Reading a nanobody interface on an HNH endonuclease

How can one small surface satisfy oily, positive and negative neighbors at once? That is the problem posed by this site on an HNH endonuclease from Bacteroidota, a member of a family of nucleic-acid-cutting enzymes named for its conserved histidines and asparagine. The binder is a nanobody, a single antibody domain that reaches its target mainly through three loops, CDR1, CDR2 and CDR3. Every structure and every verdict below comes from computed prediction; none has been measured in a laboratory.

Target sequence: MDKEDSYRKLLFDKRWLEKKARIIQRDNCQCKICGSNWHLVVHHKQYHVHKNSGKKFLPWEYDDKYLVTLCESCHKKGHDLYDIPVKFI

Starting nanobody sequence: QVQLVESGGGLVQAGGSLRLSCAASGFTVSRYNMHWYRQAPGKEREWVAAIIGRRGTTHYADSVKGRFTISRDNAKNTVYLQMNSLKPEDTAVYYCNVDIITYDDFILPYWGQGTQVTVSA

Modelled complex:
């Protein structure tokens, strides 16, 4: 299975779709930075890695507090300006 | 298009040193999280070290802290693992790994072919 197929499986996994919908609803269907309701995405505020194995968390394995709703513009600006922190657990 | 090519492995006596290199193409090493992993025969692959993001913050497994140093040369698009005070238990195939961050903030890991490190007693 190539990388595009692996990515698509994650993107359309029901666990992710449910998590994404819950976060957007929690955030009142609005970007938490600018209030826009246009082209919303769910942003991971940090990434977690298992300390001993180095396994990476799947997108839906994060507690809701590590996820936030942003519009595409604020999301892109954030990635351009800051690295997402990594926590080894 | 993402490629990682490890080199620098070999046979060394205990107490010796080696420097591993991971030449990257298809992405810029300073923009992503880069890791070294290792796998000894009959064991699960284990994490060794990481160099994270644009700031280049480093992290190490407890078993290698103080002996190994991860670094990078952005001009050569290459990540290094300097291994000092080597022990026979460091014998393994060492793999370079990059976490490509997708638009949806997912991690897609890519791996190199590995380079063998053998530490004789």
């Amino acid at each position: 299975m190539d990388k595009e197929d692996s990515y698509r499986k994650l993107l359309f996994d029901k666990r992710w779709l449910e998590k994404k919908a819950r976060i957007i609803q929690r955030d009142n269907c609005q970007c938490k930075i600018c209030g826009s309701n246009w082209h919303l995405v769910v942003h991971h505020k940090q990434y977690h890695v298992h300390k001993n194995s180095g396994k990476k968390f799947l997108p839906w394995e994060y507690d809701d507090k590590y996820l936030v709703t942003l519009c595409e513009s604020c999301h892109k600006k954030g990635h351009d300006l800051y690295d997402i922190p990594v926590k080894f657990i | 298009q993402v490629q990682l090519v490890e080199s620098g492995g070999g046979l060394v006596q205990a107490g010796g040193s080696l420097r591993l290199s991971c030449a990257a193409s298809g992405f810029t090493v300073s923009r992503y999280n880069m890791h070294w992993y290792r796998q000894a025969p009959g064991k699960e692959r284990e994490w060794v070290a990481a160099i994270i993001g644009r700031r280049g913050t480093t992290h190490y497994a407890d078993s290698v802290k103080g002996r190994f140093t991860i670094s990078r040369d952005n001009a050569k698009n290459t990540v290094y693992l300097q291994m000092n005070s080597l022990k026979p238990e460091d014998t393994a195939v060492y793999y370079c790994n990059v976490d490509i961050i997708t638009y949806d903030d997912f991690i897609l890991p890519y791996w190199g072919q590995g380079t063998q490190v053998t530490v004789s007693a």

Residues are numbered sequentially along each chain. On the target, Tyr7, Leu10, Leu11, Trp16 and Pro59 form a largely nonpolar patch. Nearby lie the histidines His43, His44, His75 and His79, the basic Lys3 and Lys56, and the acidic Glu4, Asp80 and Asp83. Each round below tests replacements on the best design so far.

1. What happens when R54S in CDR2 joins F106G and I107L in CDR3? The trio is strongly disfavored by the calculation, and the starting design stays in place. In that design, binder Arg54 forms a salt bridge with target Asp83 and its side chain hydrogen-bonds to the backbone of His79. Phe106 covers the nonpolar patch, and Ile107 touches Tyr47 and Lys56. The variant has no reliably predicted placement. Serine has no charge and glycine no side chain, so lost contacts probably contribute, but the three effects cannot be separated.

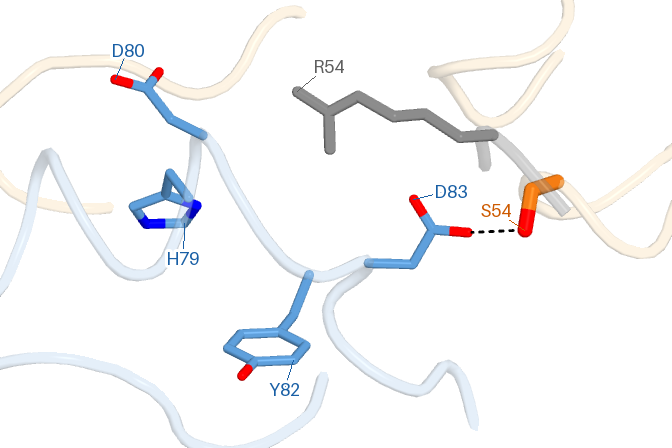
Close-up of R54S, with the old side chain in gray, the new one in orange and target residues His79, Asp80, Tyr82 and Asp83 in blue. Here and below, any dashes link polar atoms that lie close in one sampled model; the text follows the consensus of the predictions, so the two can differ.

2. Can CDR3 accept D99N together with T102S? The pair is predicted to be strongly deleterious, so neither replacement is kept. Binder Asp99 forms a salt bridge with target Lys56, while Thr102 rests against Tyr7. Asparagine is similar in size to aspartate but uncharged, so the missing charge is a plausible cause. T102S may also matter.

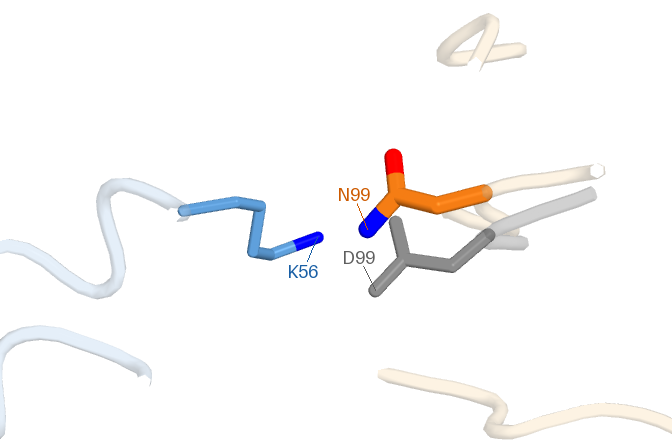
Close-up of D99N, laid onto the earlier design's pose, with target residue Lys56.

3. How do N97Q, D105V and Y110F, all in CDR3, fare together? The calculation strongly disfavors them, and the best design so far is unchanged. Asp105 is the busiest of the three: its side chain hydrogen-bonds to target His43, His75 and His79 and to the backbone of His44. Asn97 hydrogen-bonds to Lys56, and Tyr110 lies against Lys3. Valine cannot replace aspartate's polar links, which probably hurts, though the other two changes are not cleared.

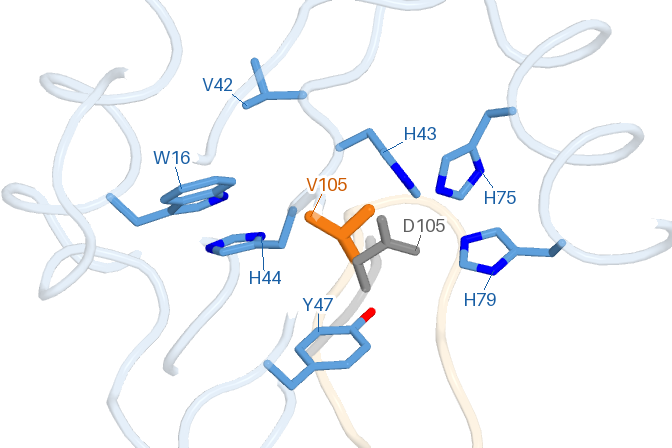
Close-up of D105V, with target residues Trp16, Val42, His43, His44, Tyr47, His75 and His79.

4. What if position 105 stays polar, with D105N made alongside P109L and Y110V? This set too is predicted to be strongly deleterious and is dropped. Asparagine could still hydrogen-bond, but it lacks aspartate's negative charge, which may be what the histidine cluster favors. Pro109 meets target Lys3 through a backbone hydrogen bond, and Tyr110 touches the same lysine, so either neighbor could share the blame.

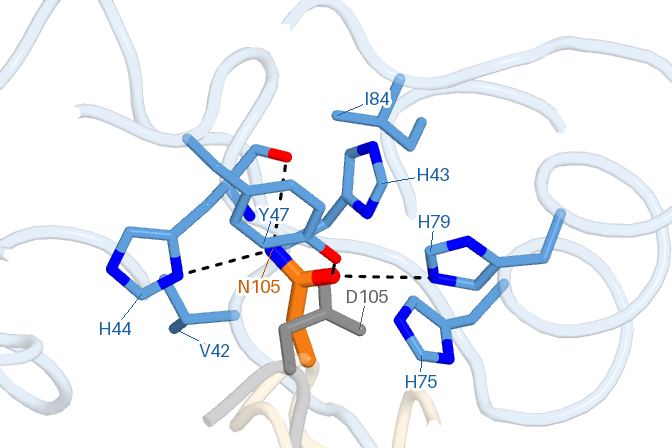
Close-up of D105N, with target residues Val42, His43, His44, Tyr47, His75, His79 and Ile84.

5. Is keeping the charge enough, as in R54K and R55K in CDR2 with D99E in CDR3? The calculation strongly disfavors this combination, and nothing is carried forward. Arg54 holds target Asp83 and the backbone of His79, Arg55 only grazes Asp83, and Asp99 pairs with Lys56. All three replacements preserve the sign of the charge, so charge alone does not secure the predicted interface; side-chain size and shape may matter as well.

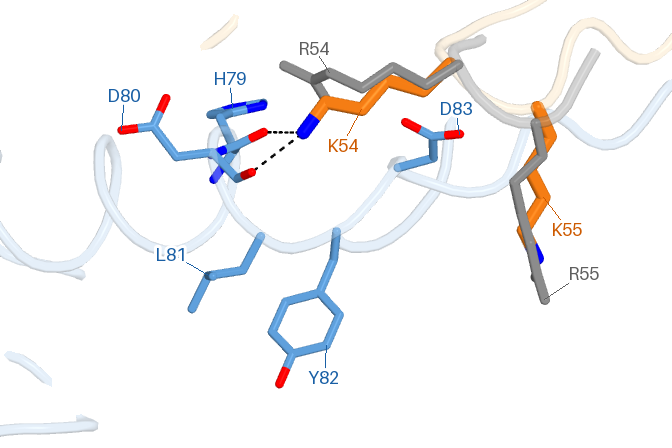
Close-up of R54K and R55K, with target residues His79, Asp80, Leu81, Tyr82 and Asp83.

6. How does CDR3 respond to D99I plus F106L? The pair is predicted to be strongly deleterious, and the best design so far remains the starting one. Isoleucine cannot form the salt bridge that Asp99 makes with target Lys56, a likely handicap. Leucine at 106 is still nonpolar, like the patch it faces, but this round cannot say how it behaves without D99I.

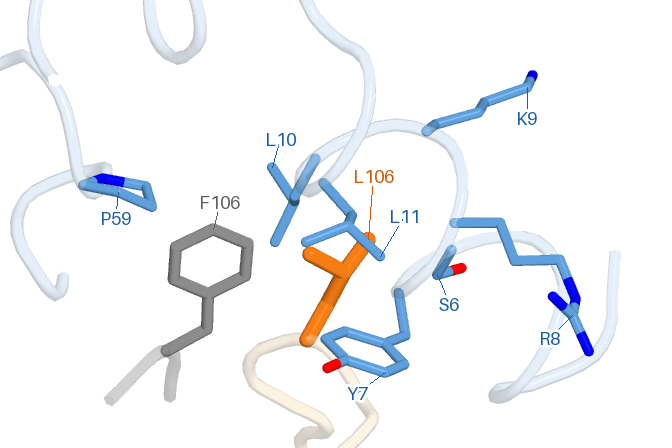
Close-up of F106L, laid onto the earlier design's pose, with target residues Ser6, Tyr7, Arg8, Lys9, Leu10, Leu11 and Pro59.

7. And what does F106L do when paired with Y103N, also in CDR3? The calculation strongly favors this pair over the starting design, and both replacements are carried forward. Leu106 keeps all five of Phe106's neighbors: Tyr7, Leu10, Leu11, Trp16 and Pro59. Tyr103 had touched target Val41 and Glu72, with a hydrogen bond to Glu72; Asn103 makes only slight contact with Val41 and His75. Elsewhere, Thr102 gains a hydrogen bond to Tyr7 and Asp105 gains links to His44, while Asp105 loses its backbone bond to Tyr47 and Ile107 its contact with Lys56. Leucine probably suits the patch because it is nonpolar, but the gain belongs to the pair.

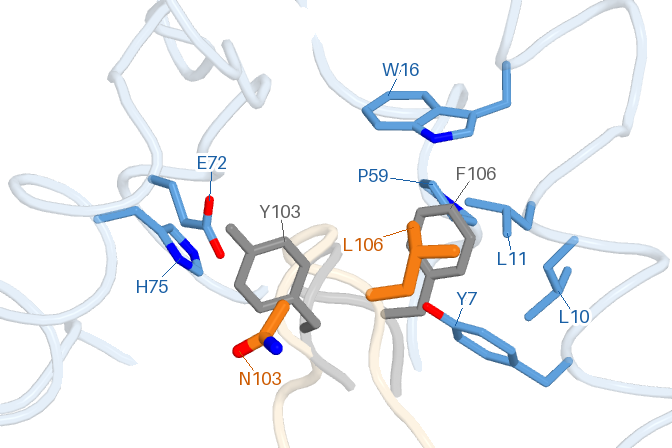
Close-up of F106L and Y103N, with target residues Tyr7, Leu10, Leu11, Trp16, Pro59, Glu72 and His75.

8. What do H35Y in CDR1, G53Q in CDR2 and L108Y in CDR3 do together? They are predicted to be beneficial, a plain step up, and all three join the best design so far. Tyr35 keeps His35's contact with target Lys56. Gly53 hardly met Asp83; Gln53 rests against it, and its side chain hydrogen-bonds to the backbone of Ile84. Tyr108 keeps Leu108's contacts with Lys3 and Tyr7 and adds a hydrogen bond to Glu4. There are costs: Leu106 loses Leu10, and Ile107 trades Tyr47 for Lys56. The added polar contacts may explain the gain, but no single replacement can claim it.

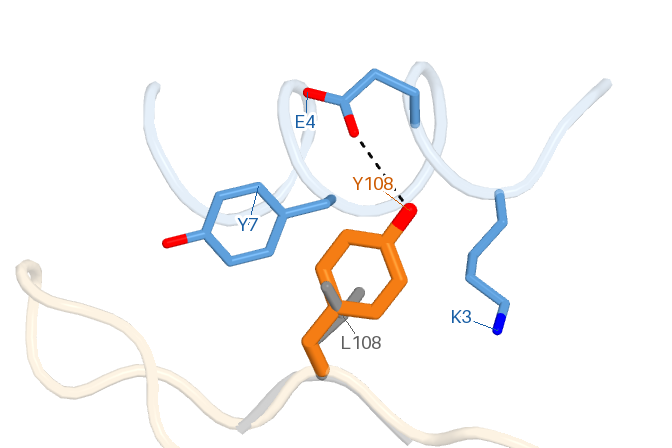
Close-up of L108Y, with target residues Lys3, Glu4 and Tyr7.

9. Can glutamine serve at two positions, as Y35Q in CDR1 and D99Q in CDR3? The calculation strongly disfavors the pair, and Tyr35 and Asp99 stay. Both original residues meet target Lys56, one by contact and the other by a salt bridge. Glutamine brings neither an aromatic ring nor a negative charge, which probably weakens the hold on that lysine.

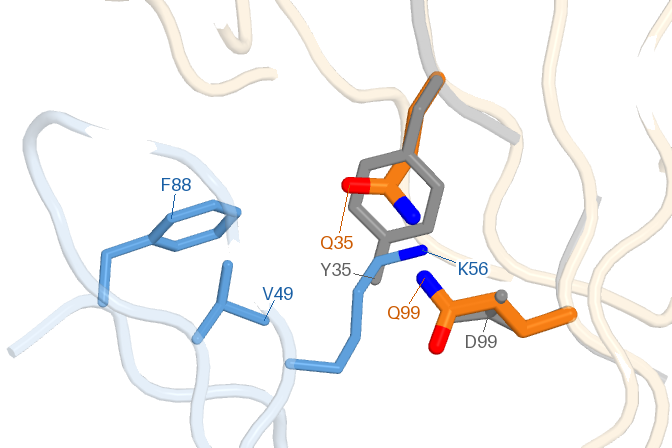
Close-up of Y35Q and D99Q, laid onto the earlier design's pose, with target residues Val49, Lys56 and Phe88.

10. How are R31N in CDR1, D99T and P109D in CDR3 judged as a group? They are predicted to be strongly deleterious, and none is adopted. Arg31 forms a salt bridge with target Asp80, and its side chain hydrogen-bonds to the backbone of His79. Asp99 pairs with Lys56, and the backbone of Pro109 bonds to Lys3. Two charged partners are replaced by neutral residues, a likely problem, while the effect of P109D remains hidden.

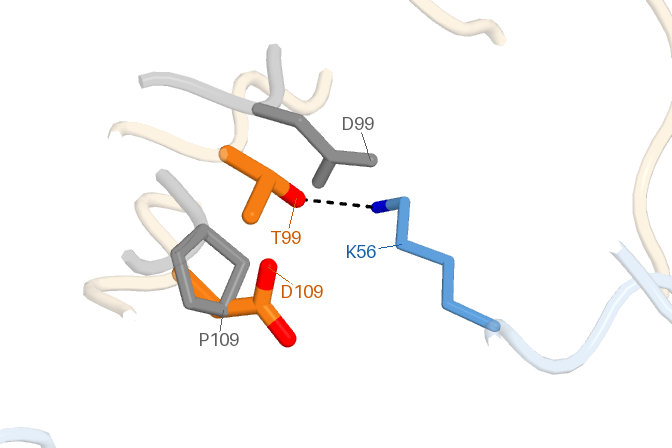
Close-up of P109D and D99T, with target residue Lys56.

11. What follows from I52D in CDR2 with I101T in CDR3? The calculation strongly disfavors the two, and the best design so far holds. Ile52 sits against target Val86, and Ile101 against Tyr47. A charged aspartate is a poor match for valine, so I52D is a reasonable suspect, though not a proven one.

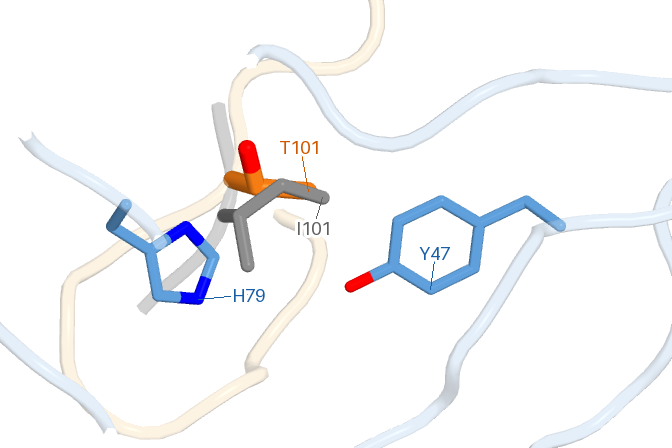
Close-up of I101T, with target residues Tyr47 and His79.

12. Does the interface tolerate A50S in CDR2 with N97D and L106S in CDR3? The trio is predicted to be strongly deleterious and goes no further. Leu106 covers target Tyr7, Leu11, Trp16 and Pro59; Asn97 hydrogen-bonds to Lys56; Ala50 has only slight contact with Phe88. Serine is small and polar, so it probably fills the nonpolar patch poorly, but the other two changes are not isolated.

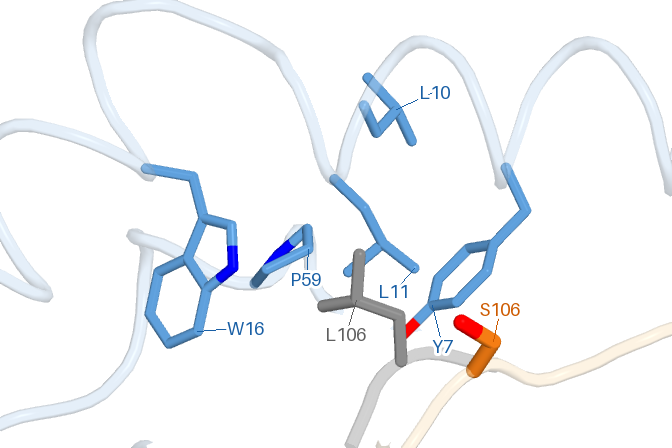
Close-up of L106S, with target residues Tyr7, Leu10, Leu11, Trp16 and Pro59.

13. What of I52L in CDR2 and P109L in CDR3, where nonpolar residues replace nonpolar ones? The calculation strongly disfavors them, and both are set aside. Ile52 touches target Val86, while Pro109 reaches Lys3 through its backbone. The contacts do not explain why such mild changes cost so much.

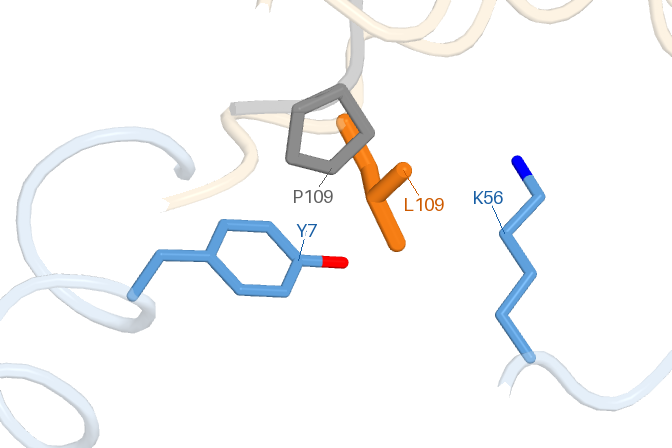
Close-up of P109L, with target residues Tyr7 and Lys56.

14. Does the smaller step I52V, again with I101T, fare differently? The pair is still predicted to be strongly deleterious, so the isoleucines remain. This time the modelled complex is well defined. Val52 keeps target Val86, and Thr101 hydrogen-bonds to Tyr47 and touches His79. Lost, however, are Arg55's backbone bond to Asp83, Asp104's bond to Tyr7 and Ile107's contact with Lys56. These losses may outweigh the new bond.

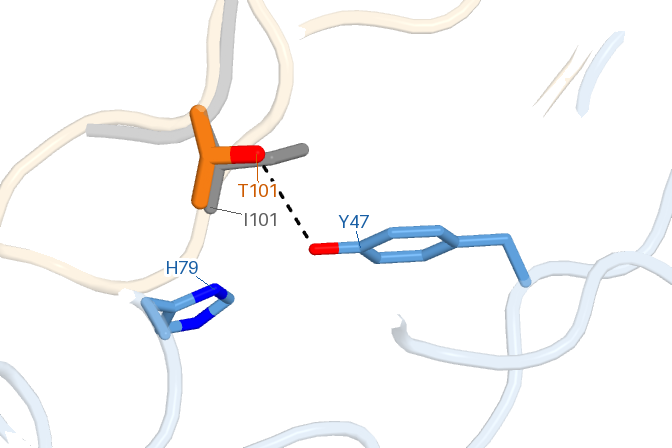
Close-up of I101T, with target residues Tyr47 and His79.

15. What if three earlier residues return, through Y35H, Q53G and N103Y, while Leu106 and Tyr108 stay? The calculation strongly disfavors the reversal, and Tyr35, Gln53 and Asn103 are retained. Q53G removes a side chain that touches target Asp83 and hydrogen-bonds to the backbone of Ile84, a probable loss. Yet the starting design carried all three older residues, so their effect may depend on what surrounds them.

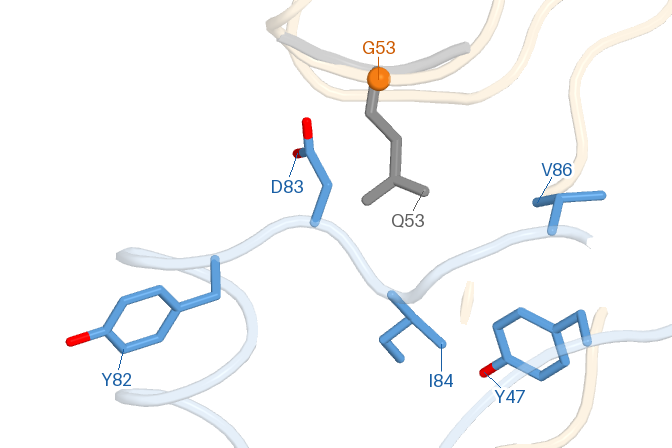
Close-up of Q53G, with target residues Tyr47, Tyr82, Asp83, Ile84 and Val86.

16. How does CDR3 take D99N with L106V? The two are predicted to be strongly deleterious and are not kept. Asparagine again lacks the charge that Asp99 offers target Lys56, a likely weakness. Valine is nonpolar but smaller than leucine, and may cover the patch less fully.

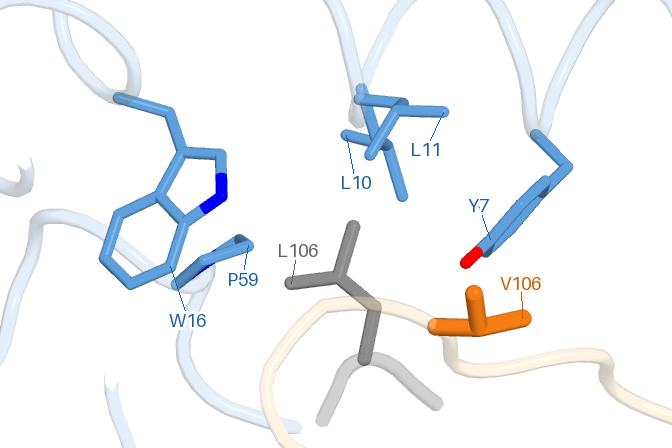
Close-up of L106V, laid onto the earlier design's pose, with target residues Tyr7, Leu10, Leu11, Trp16 and Pro59.

17. Can Y35S in CDR1 and R54Y in CDR2 work together? The calculation strongly disfavors them, leaving the best design so far intact. Arg54 pairs with target Asp83, and its side chain hydrogen-bonds to the backbone of His79 and Asp80. Tyrosine carries no positive charge to answer Asp83, a probable fault, while serine gives up the ring that Tyr35 sets against Lys56.

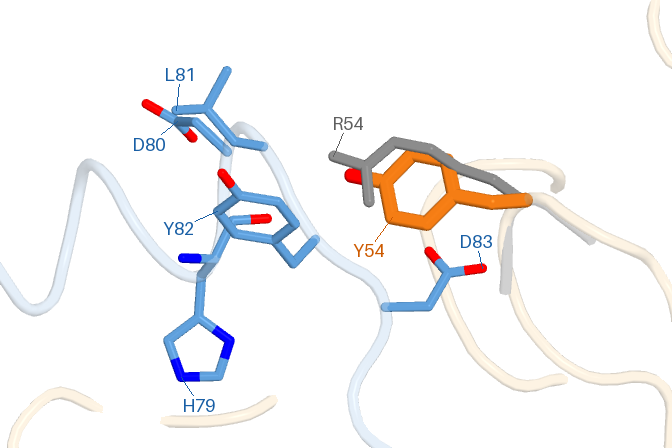
Close-up of R54Y, laid onto the earlier design's pose, with target residues His79, Asp80, Leu81, Tyr82 and Asp83.

18. And how do N103Q and Y108N, both in CDR3, compare? They are predicted to be deleterious, a plain loss rather than a large one, and neither is accepted. Gln103 keeps the same slight contacts with target Val41 and His75. Asn108 still touches Tyr7 but loses Lys3 and the hydrogen bond to Glu4. Thr102's bond to Tyr7 and Pro109's to Lys3 also go, while Leu106 regains Leu10. The smaller, non-aromatic residue at 108 is the likelier cause, though the pair was not split.

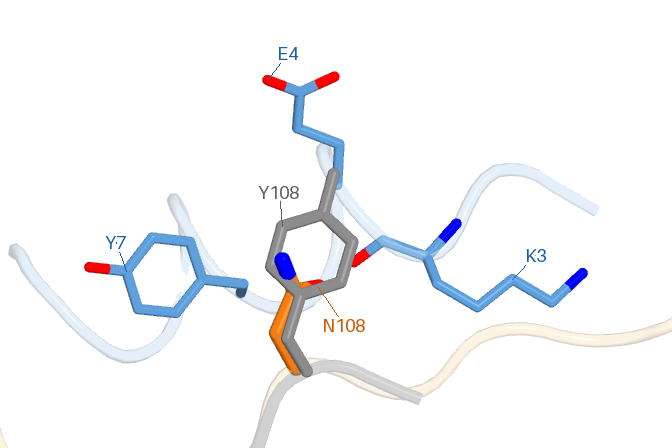
Close-up of Y108N, with target residues Lys3, Glu4 and Tyr7.

The overall best is therefore the design from round 8, which carries Y103N, F106L, H35Y, G53Q and L108Y. The calculation strongly favors it over the starting design.

Final nanobody sequence: QVQLVESGGGLVQAGGSLRLSCAASGFTVSRYNMYWYRQAPGKEREWVAAIIQRRGTTHYADSVKGRFTISRDNAKNTVYLQMNSLKPEDTAVYYCNVDIITNDDLIYPYWGQGTQVTVSA

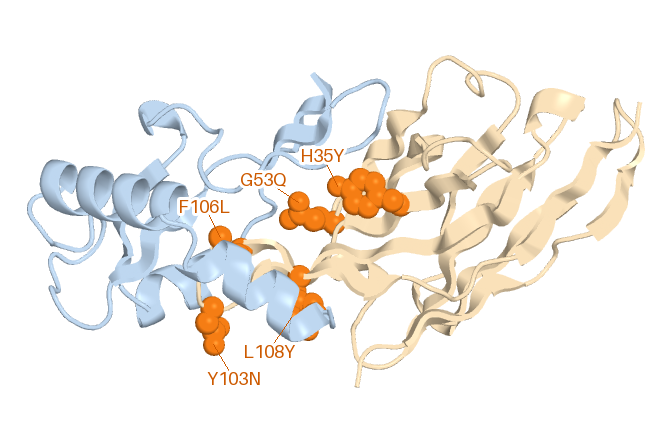
The whole final complex, with the target in pale blue, the binder in pale orange and the side chains that differ from the start as orange spheres.

What does this target want from a binder? The predictions favor a negative residue facing Lys56: Asp99 outlasts asparagine, glutamate, isoleucine, glutamine and threonine, though each was tried with other changes. They likewise favor Asp105 among the histidines, where valine and asparagine both appear in failed sets. Arginine is favored at 54, beside Asp83, over serine, lysine and tyrosine, and at 31, beside Asp80, over asparagine.

For the nonpolar patch, the predictions favor a sizeable oily side chain at 106. Leucine belongs to the best design, while glycine, serine and valine all sit in disfavored combinations. Isoleucine is preferred at 52 and 101, for reasons the contacts only partly show. Tyrosine looks useful at 35, near Lys56, and at 108, where it can reach Lys3, Tyr7 and Glu4; glutamine at 53 adds contacts near Asp83 and Ile84. These last three gains arrived together, so their separate worth is unknown.

What the predictions advise against is removing charge opposite Lys56, Asp80 or Asp83, shrinking the residue over the patch, or assuming that a similar side chain will do. Pro109 shows that even a position working through its backbone may resist change: leucine and aspartate there appear only in failed sets. Because no replacement was tested alone, each lesson is a lead to be checked one change at a time.